Reading a nanobody interface, swap by swap

An aspartate sits on a helix of our target, a transcriptional regulator from Gammaproteobacteria, and a nanobody loop gathers around it with hydrogen bonds. Every structure and binding effect described here is computed, not measured.

The target: MDVQDHAALFKALSEPARLRIIHLLHRRGELCVCDLVEALELPQSAVSRHLAYLRHQRLVTARRAGTWMYYQLAPASPFAARLLDMIGGEADALPALCRDADRLASLAPRSCN

The starting nanobody: EVQLVESGGGLVQPGGSLRLSCAASGFEFLYYYMSWVRQAPGKGLEWVSYISFVGSQTNYADSVKGRFTISRDNSKNTLYLQMNSLRAEDTASYYCARGVARNGNGDVWGQGTLVTVSS

The predicted pose of the binder on its target:
Amino acid sequence: MDVQDHAALFKALSEPARLRIIHLLHRRGELCVCDLVEALELPQSAVSRHLAYLRHQRLVTARRAGTWMYYQLAPASPFAARLLDMIGGEADALPALCRDADRLASLAPRSCN
Amino acid sequence: EVQLVESGGGLVQPGGSLRLSCAASGFEFLYYYMSWVRQAPGKGLEWVSYISFVGSQTNYADSVKGRFTISRDNSKNTLYLQMNSLRAEDTASYYCARGVARNGNGDVWGQGTLVTVSS
């Protein structure tokens, strides 16, 4: 765990769309790409690109269920774990994140087929 | 080897309290959400609660909200469930699970501890 690793984590978190994804994953625990697309109101290509970046930085992991990919928060260091928790636990005051959460809450629980 | 071992179950009267513990070993406890899931006799699995990595986010099934409190002690690799105001319908085997486990999708599970609420 060095300074370059910490800087890479902050760089990964410096994008509003990625913060919004992390917040939704924190609230639900695990989500498929289609639920994220609907809650965030972003193109699927953009959501997938951000998920790939987060996965490369070892902040999320994916599992396959049928034809769909599900993502969850998956820190690879104590620093990353604490940072993700801080973002998820204290983000409720931000209007954009609240709107995302409201849209997510309106969706029925489902797997994407 | 990755293990989760629950303890603290038993027989209790309605309105009583119990505290369940789950000792985790063989993995980096801090890196995982942890969950409690229960199974009443002859019924399917019912997710009860989950807790985030350092505990800043907790979530509960409506059936237990206000009565049960999930917590974790990362220095002891231990997950807890404080159950207050117990009711007969809380009778179940209680399982500790690694991950959110909300849809039965935890990847590591304990053997469970039986809680019986009966007069």

Numbering runs sequentially along each chain, without an antibody scheme. The aspartate is target D85, held by binder residues 52 to 56 in CDR2, the second binding loop. CDR1 lies against target A76 to A81, while residues from all three loops meet target H26 to E30. Each mutant is built on and compared with the parent, the best design so far.

1. Up, down or flat: where does predicted binding go after Y50F? Up, by a lot. In CDR2, Y50 hydrogen-bonds to the backbone of target R27, whereas phenylalanine, lacking the hydroxyl, rests against target R28. Binder S56 gains a hydrogen bond to target H26 as binder Y33 loses one, and binder Y33 and Q57 settle against target G29 and R27, respectively. Dropping the hydroxyl may let this whole patch seat better. This mutant becomes the parent.

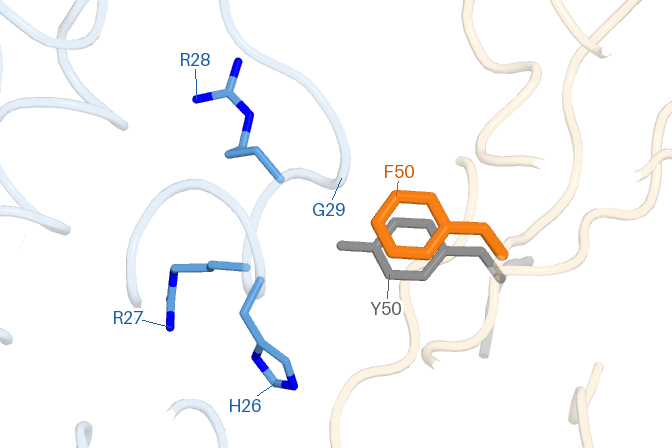
Y50F, with the old side chain in gray, the new one in orange and target H26, R27, R28 and G29 in blue. Throughout, dashed lines are the polar contacts of just the one model drawn; the text follows the consensus of the predictions, so the two can differ.

2. True or false: S52K is predicted to bind better than the parent? False, it falls far behind. The small CDR2 serine hydrogen-bonds to target D85. Lysine might seem a natural partner for an acid, but the mutant has no reliable bound structure. Its long side chain probably cannot fit where the loop hugs the helix.

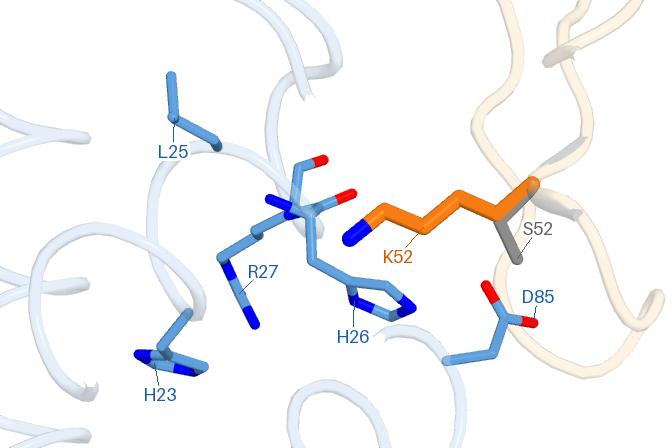
S52K laid onto the parent's pose, with target H23, L25, H26, R27 and D85.

3. What does Y31D do to predicted affinity? It lowers it sharply. The CDR1 tyrosine lies across target A76, S77 and P78, while aspartate reaches only S77. A short, charged side chain seems a poor substitute for a broad ring on this uncharged surface.

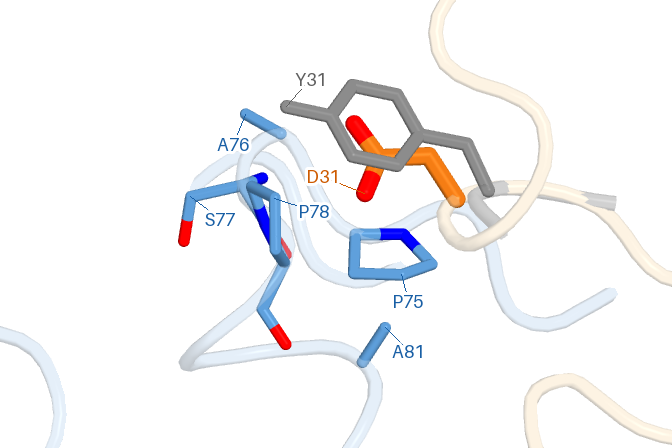
Y31D beside target P75, A76, S77, P78 and A81.

4. Before Q57I goes on the order sheet, is it expected to hurt binding? Yes, badly. The CDR2 glutamine leans on target H26 and R27, and isoleucine keeps H26 but trades R27 for G88. Binder Y33 shifts its bonding to target H26 and leaves target G29, while binder S56 loses its bond to that histidine. A branched, greasy residue may unsettle this polar corner.

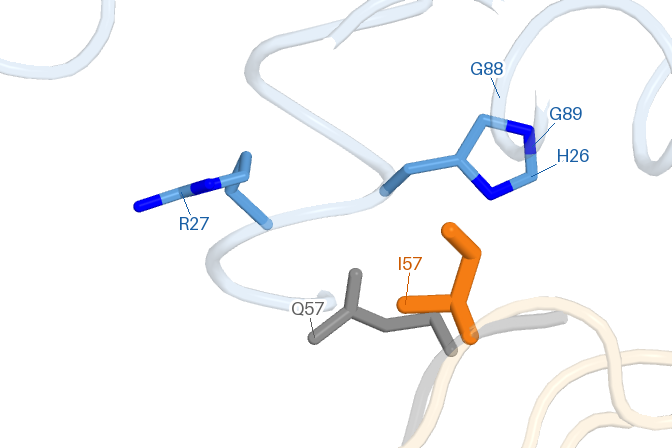
Q57I with target H26, R27, G88 and G89.

5. Would L30Q/F50Y help or hurt the modelled interaction? Hurt, severely. In the parent, CDR1's L30 sits against target P78 and A81, and binder F50 against target R28. Both swaps add polarity to nonpolar side chains, but no trustworthy complex emerges, so there are no new contacts to show how the blame divides.

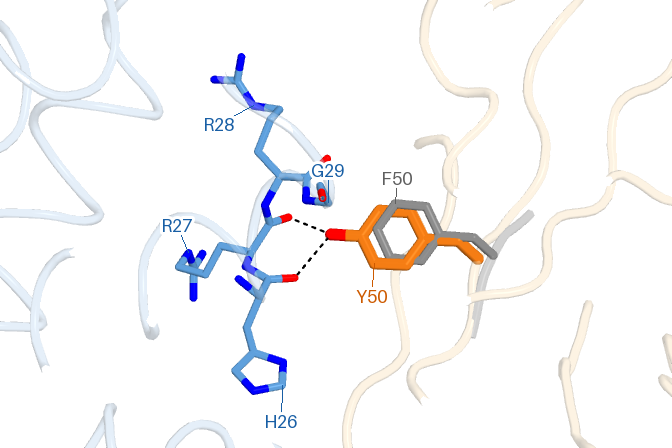
The F50Y swap near target H26, R27, R28 and G29.

6. Is computed binding up, down or flat after L30W? Far down. The binder's leucine fits against target P78 and A81, but tryptophan loses P78 and only grazes target A81 and R82. Being hydrophobic is evidently not enough, and the large ring is probably the wrong shape for this spot.

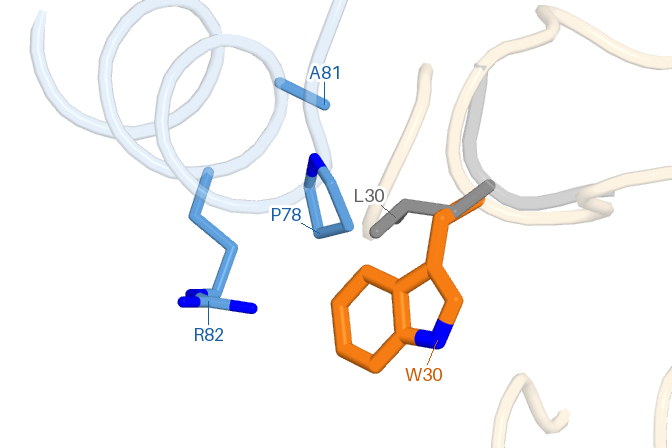
L30W beside target P78, A81 and R82.

7. True or false: F53L would outperform the parent in predicted binding? False, it does much worse. Binder F53 nestles among target L73, P75, A81, L84 and D85, and its backbone bonds to D85. With leucine, the nanobody cannot be placed with confidence. This largely hydrophobic pocket seems to need the size and flat face of the ring.

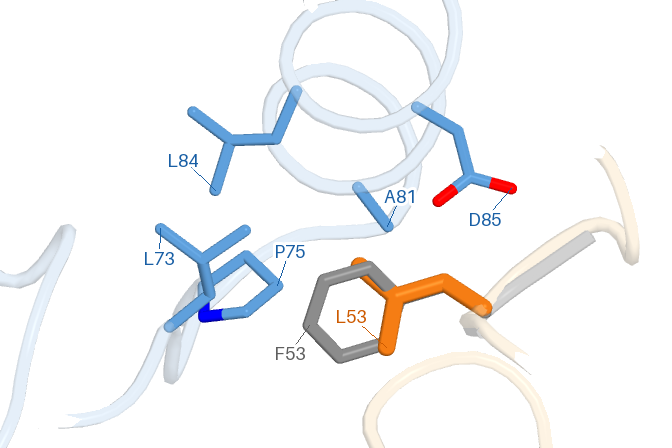
F53L among target L73, P75, A81, L84 and D85.

8. What does V54L/V100P do to computed affinity? It raises it. In CDR2, leucine keeps valine's contacts with target D85 and extends to target R82. In CDR3, proline stays on target G29 and adds target Q72. Binder F50 also gains target G29, though binder G55 and S56 give up some contact with D85. Broader packing may explain the gain, but neither swap can be credited alone. Both carry forward into the new parent.

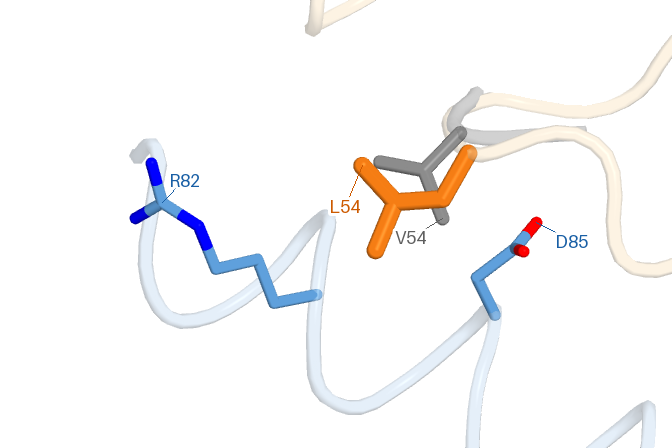
The V54L swap with target R82 and D85.

9. Before ordering L54R, should we expect it to hurt binding? Yes, predicted binding suffers greatly. Arginine keeps leucine's contacts with target R82 and D85, but brings its positive charge close to that of R82. Binder L30 also slips off target A81. Repulsion likely outweighs any attraction to the neighbouring aspartate.

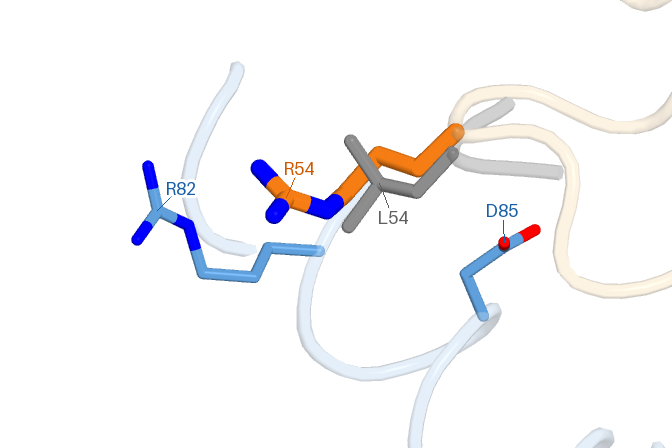
L54R with target R82 and D85.

10. Would F50Y on its own help or hurt the predicted interaction? Hurt. The binder's ring stays against target R28 and G29, and tyrosine adds hydrogen bonds to the target backbone from H26 to G29. Yet binder S56 loses its bond to target H26, and binder Y33 lets go of target G29 and the H26 backbone, bonding to the histidine's side chain instead. As the first mutant suggests, satisfying this hydroxyl may cost the neighbours more than it earns.

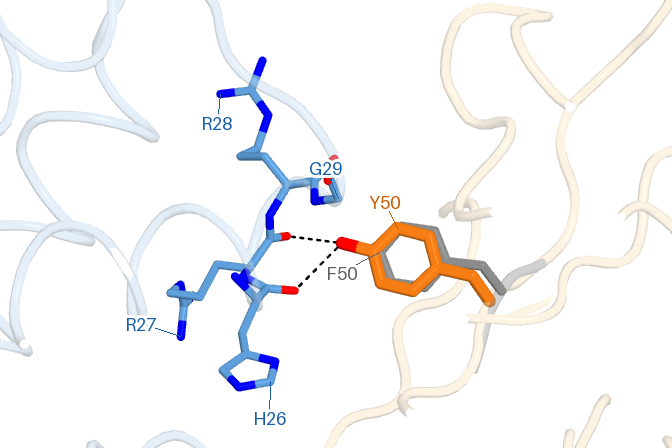
F50Y against target H26, R27, R28 and G29.

11. Up, down or flat: what is the prediction for binding after L54G/Q57I? Down. Glycine preserves the binder's backbone bond to target D85 but has no side chain to lay against R82 or D85. Isoleucine again exchanges target R27 for G88, and binder S56 again loses its bond to target H26. Either swap could contribute, and their effects cannot be separated here.

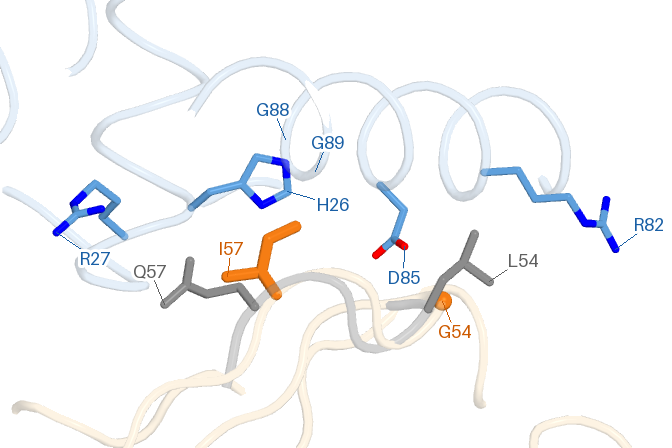
L54G/Q57I with target H26, R27, R82, D85, G88 and G89.

12. True or false: Y33F beats the parent in modelled binding? False, the two roughly tie. This CDR1 ring rests on target H26 and G29 either way. Its hydrogen bond to the H26 backbone disappears, while binder G55 and S56 regain contacts with target D85. The hydroxyl looks dispensable, or its loss is offset. The parent keeps its tyrosine.

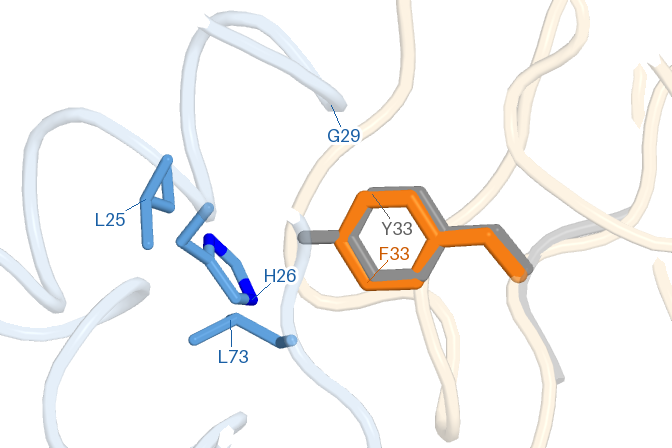
Y33F near target L25, H26, G29 and L73.

13. What does F53Y/S56A do to expected affinity? It lowers it steeply, leaving no dependable bound arrangement. Tyrosine would bring a hydroxyl into the greasy pocket of target L73, P75, A81 and L84. Alanine removes the hydroxyl with which binder S56 bonds to target H26 and D85. Either could be damaging, and the pair does not reveal which.

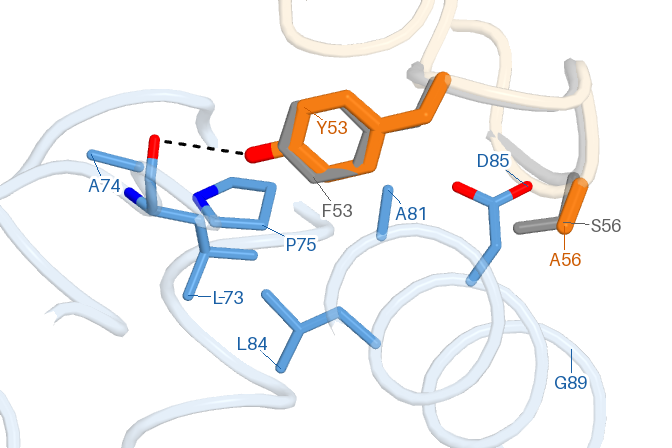
F53Y/S56A with target L73, A74, P75, A81, L84, D85 and G89.

14. Before L30Y joins the order, is it predicted to hurt binding? Yes, heavily. Tyrosine keeps the binder's contact with target P78 but loses target A81, and a regained bond from binder G55 to target D85 does not compensate. Like tryptophan, it appears unable to span both residues as leucine does.

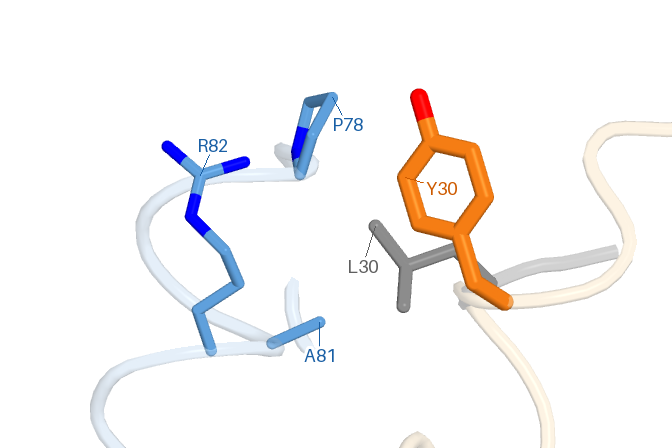
L30Y beside target P78, A81 and R82.

15. Would F50Y/R102S help or hurt the computed interaction? Hurt, by a wide margin. Serine removes a CDR3 positive charge near target R28, but hardly reaches that residue. Tyrosine again bonds to the target backbone, while binder S56 and N59 lose bonds to target H26 and R27, respectively. F50Y alone costs less on the same parent, so R102S seems to add harm here despite easing a charge conflict. The contacts leave the reason unclear.

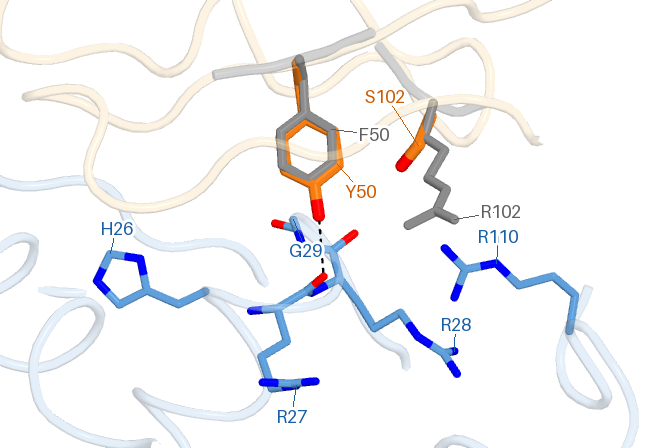
F50Y/R102S with target H26, R27, R28, G29 and R110.

16. What does Q57R do to modelled affinity? It raises it. Like the binder's glutamine, arginine lies along target H26 and R27, but it also hydrogen-bonds to H26 and the backbone of target G88, and forms a salt bridge with target D92. Those gains apparently outweigh sitting near the positive R27. This mutant becomes the parent.

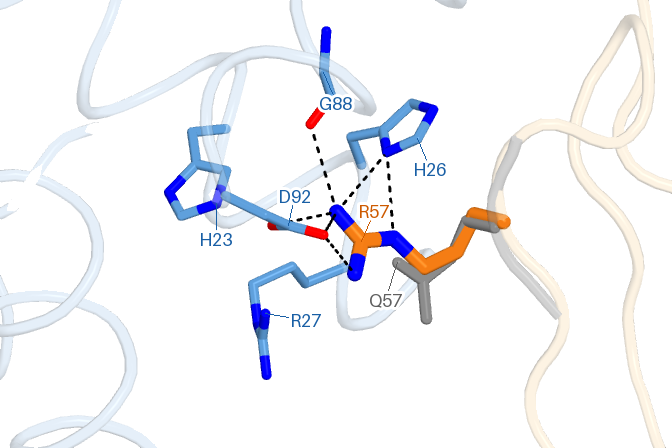
Q57R with target H23, H26, R27, G88 and D92.

17. Does predicted binding go up, go down or stay flat after S52T? It stays about flat. Threonine, like the binder's serine, touches target H26 and hydrogen-bonds to target D85. Its extra methyl seems to fit without adding anything, so the parent keeps serine.

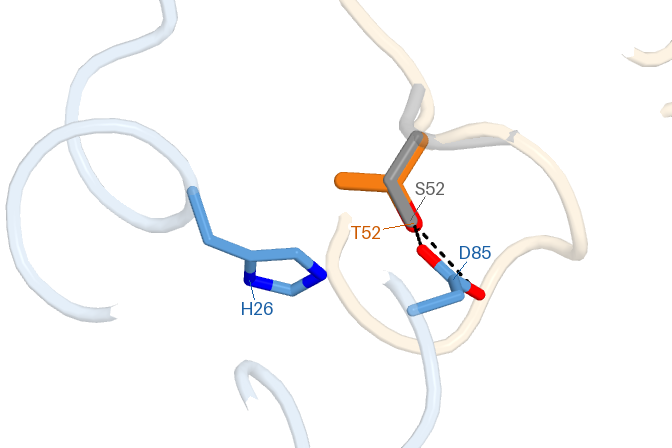
S52T with target H26 and D85.

The best design overall is Y50F/V54L/Q57R/V100P, predicted to bind far better than the start, with a confidently modelled interface.

Its sequence: EVQLVESGGGLVQPGGSLRLSCAASGFEFLYYYMSWVRQAPGKGLEWVSFISFLGSRTNYADSVKGRFTISRDNSKNTLYLQMNSLRAEDTASYYCARGPARNGNGDVWGQGTLVTVSS

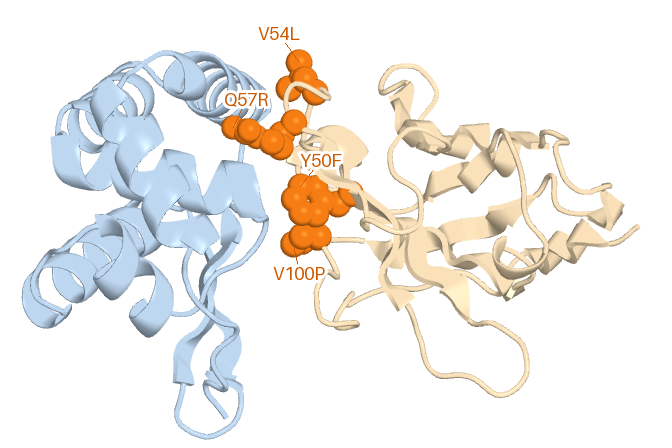
The whole final complex, with the target in pale blue, the binder in pale orange and side chains that differ from the start as orange spheres.

So what does this target want? The predictions favor a CDR2 that wraps target D85 in backbone hydrogen bonds and small hydroxyl side chains: serine or threonine at binder position 52, and probably serine at 56. Alongside, they favor phenylalanine at binder 53 for the hydrophobic pocket and arginine at 57 to reach target D92. Leucine at binder 54 and proline at 100 are favored as a pair.

Around that core, the predictions favor close-fitting shapes: binder L30 and Y31 around target P78, phenylalanine at binder 50 against target R28 and G29, and either tyrosine or phenylalanine at binder 33. On the binder, they argue against large aromatics at 30, aspartate at 31, tyrosine at 50, lysine at 52, leucine at 53, arginine at 54 and isoleucine at 57. An added charge or hydrogen bond appears to pay only when it suits the residues around it.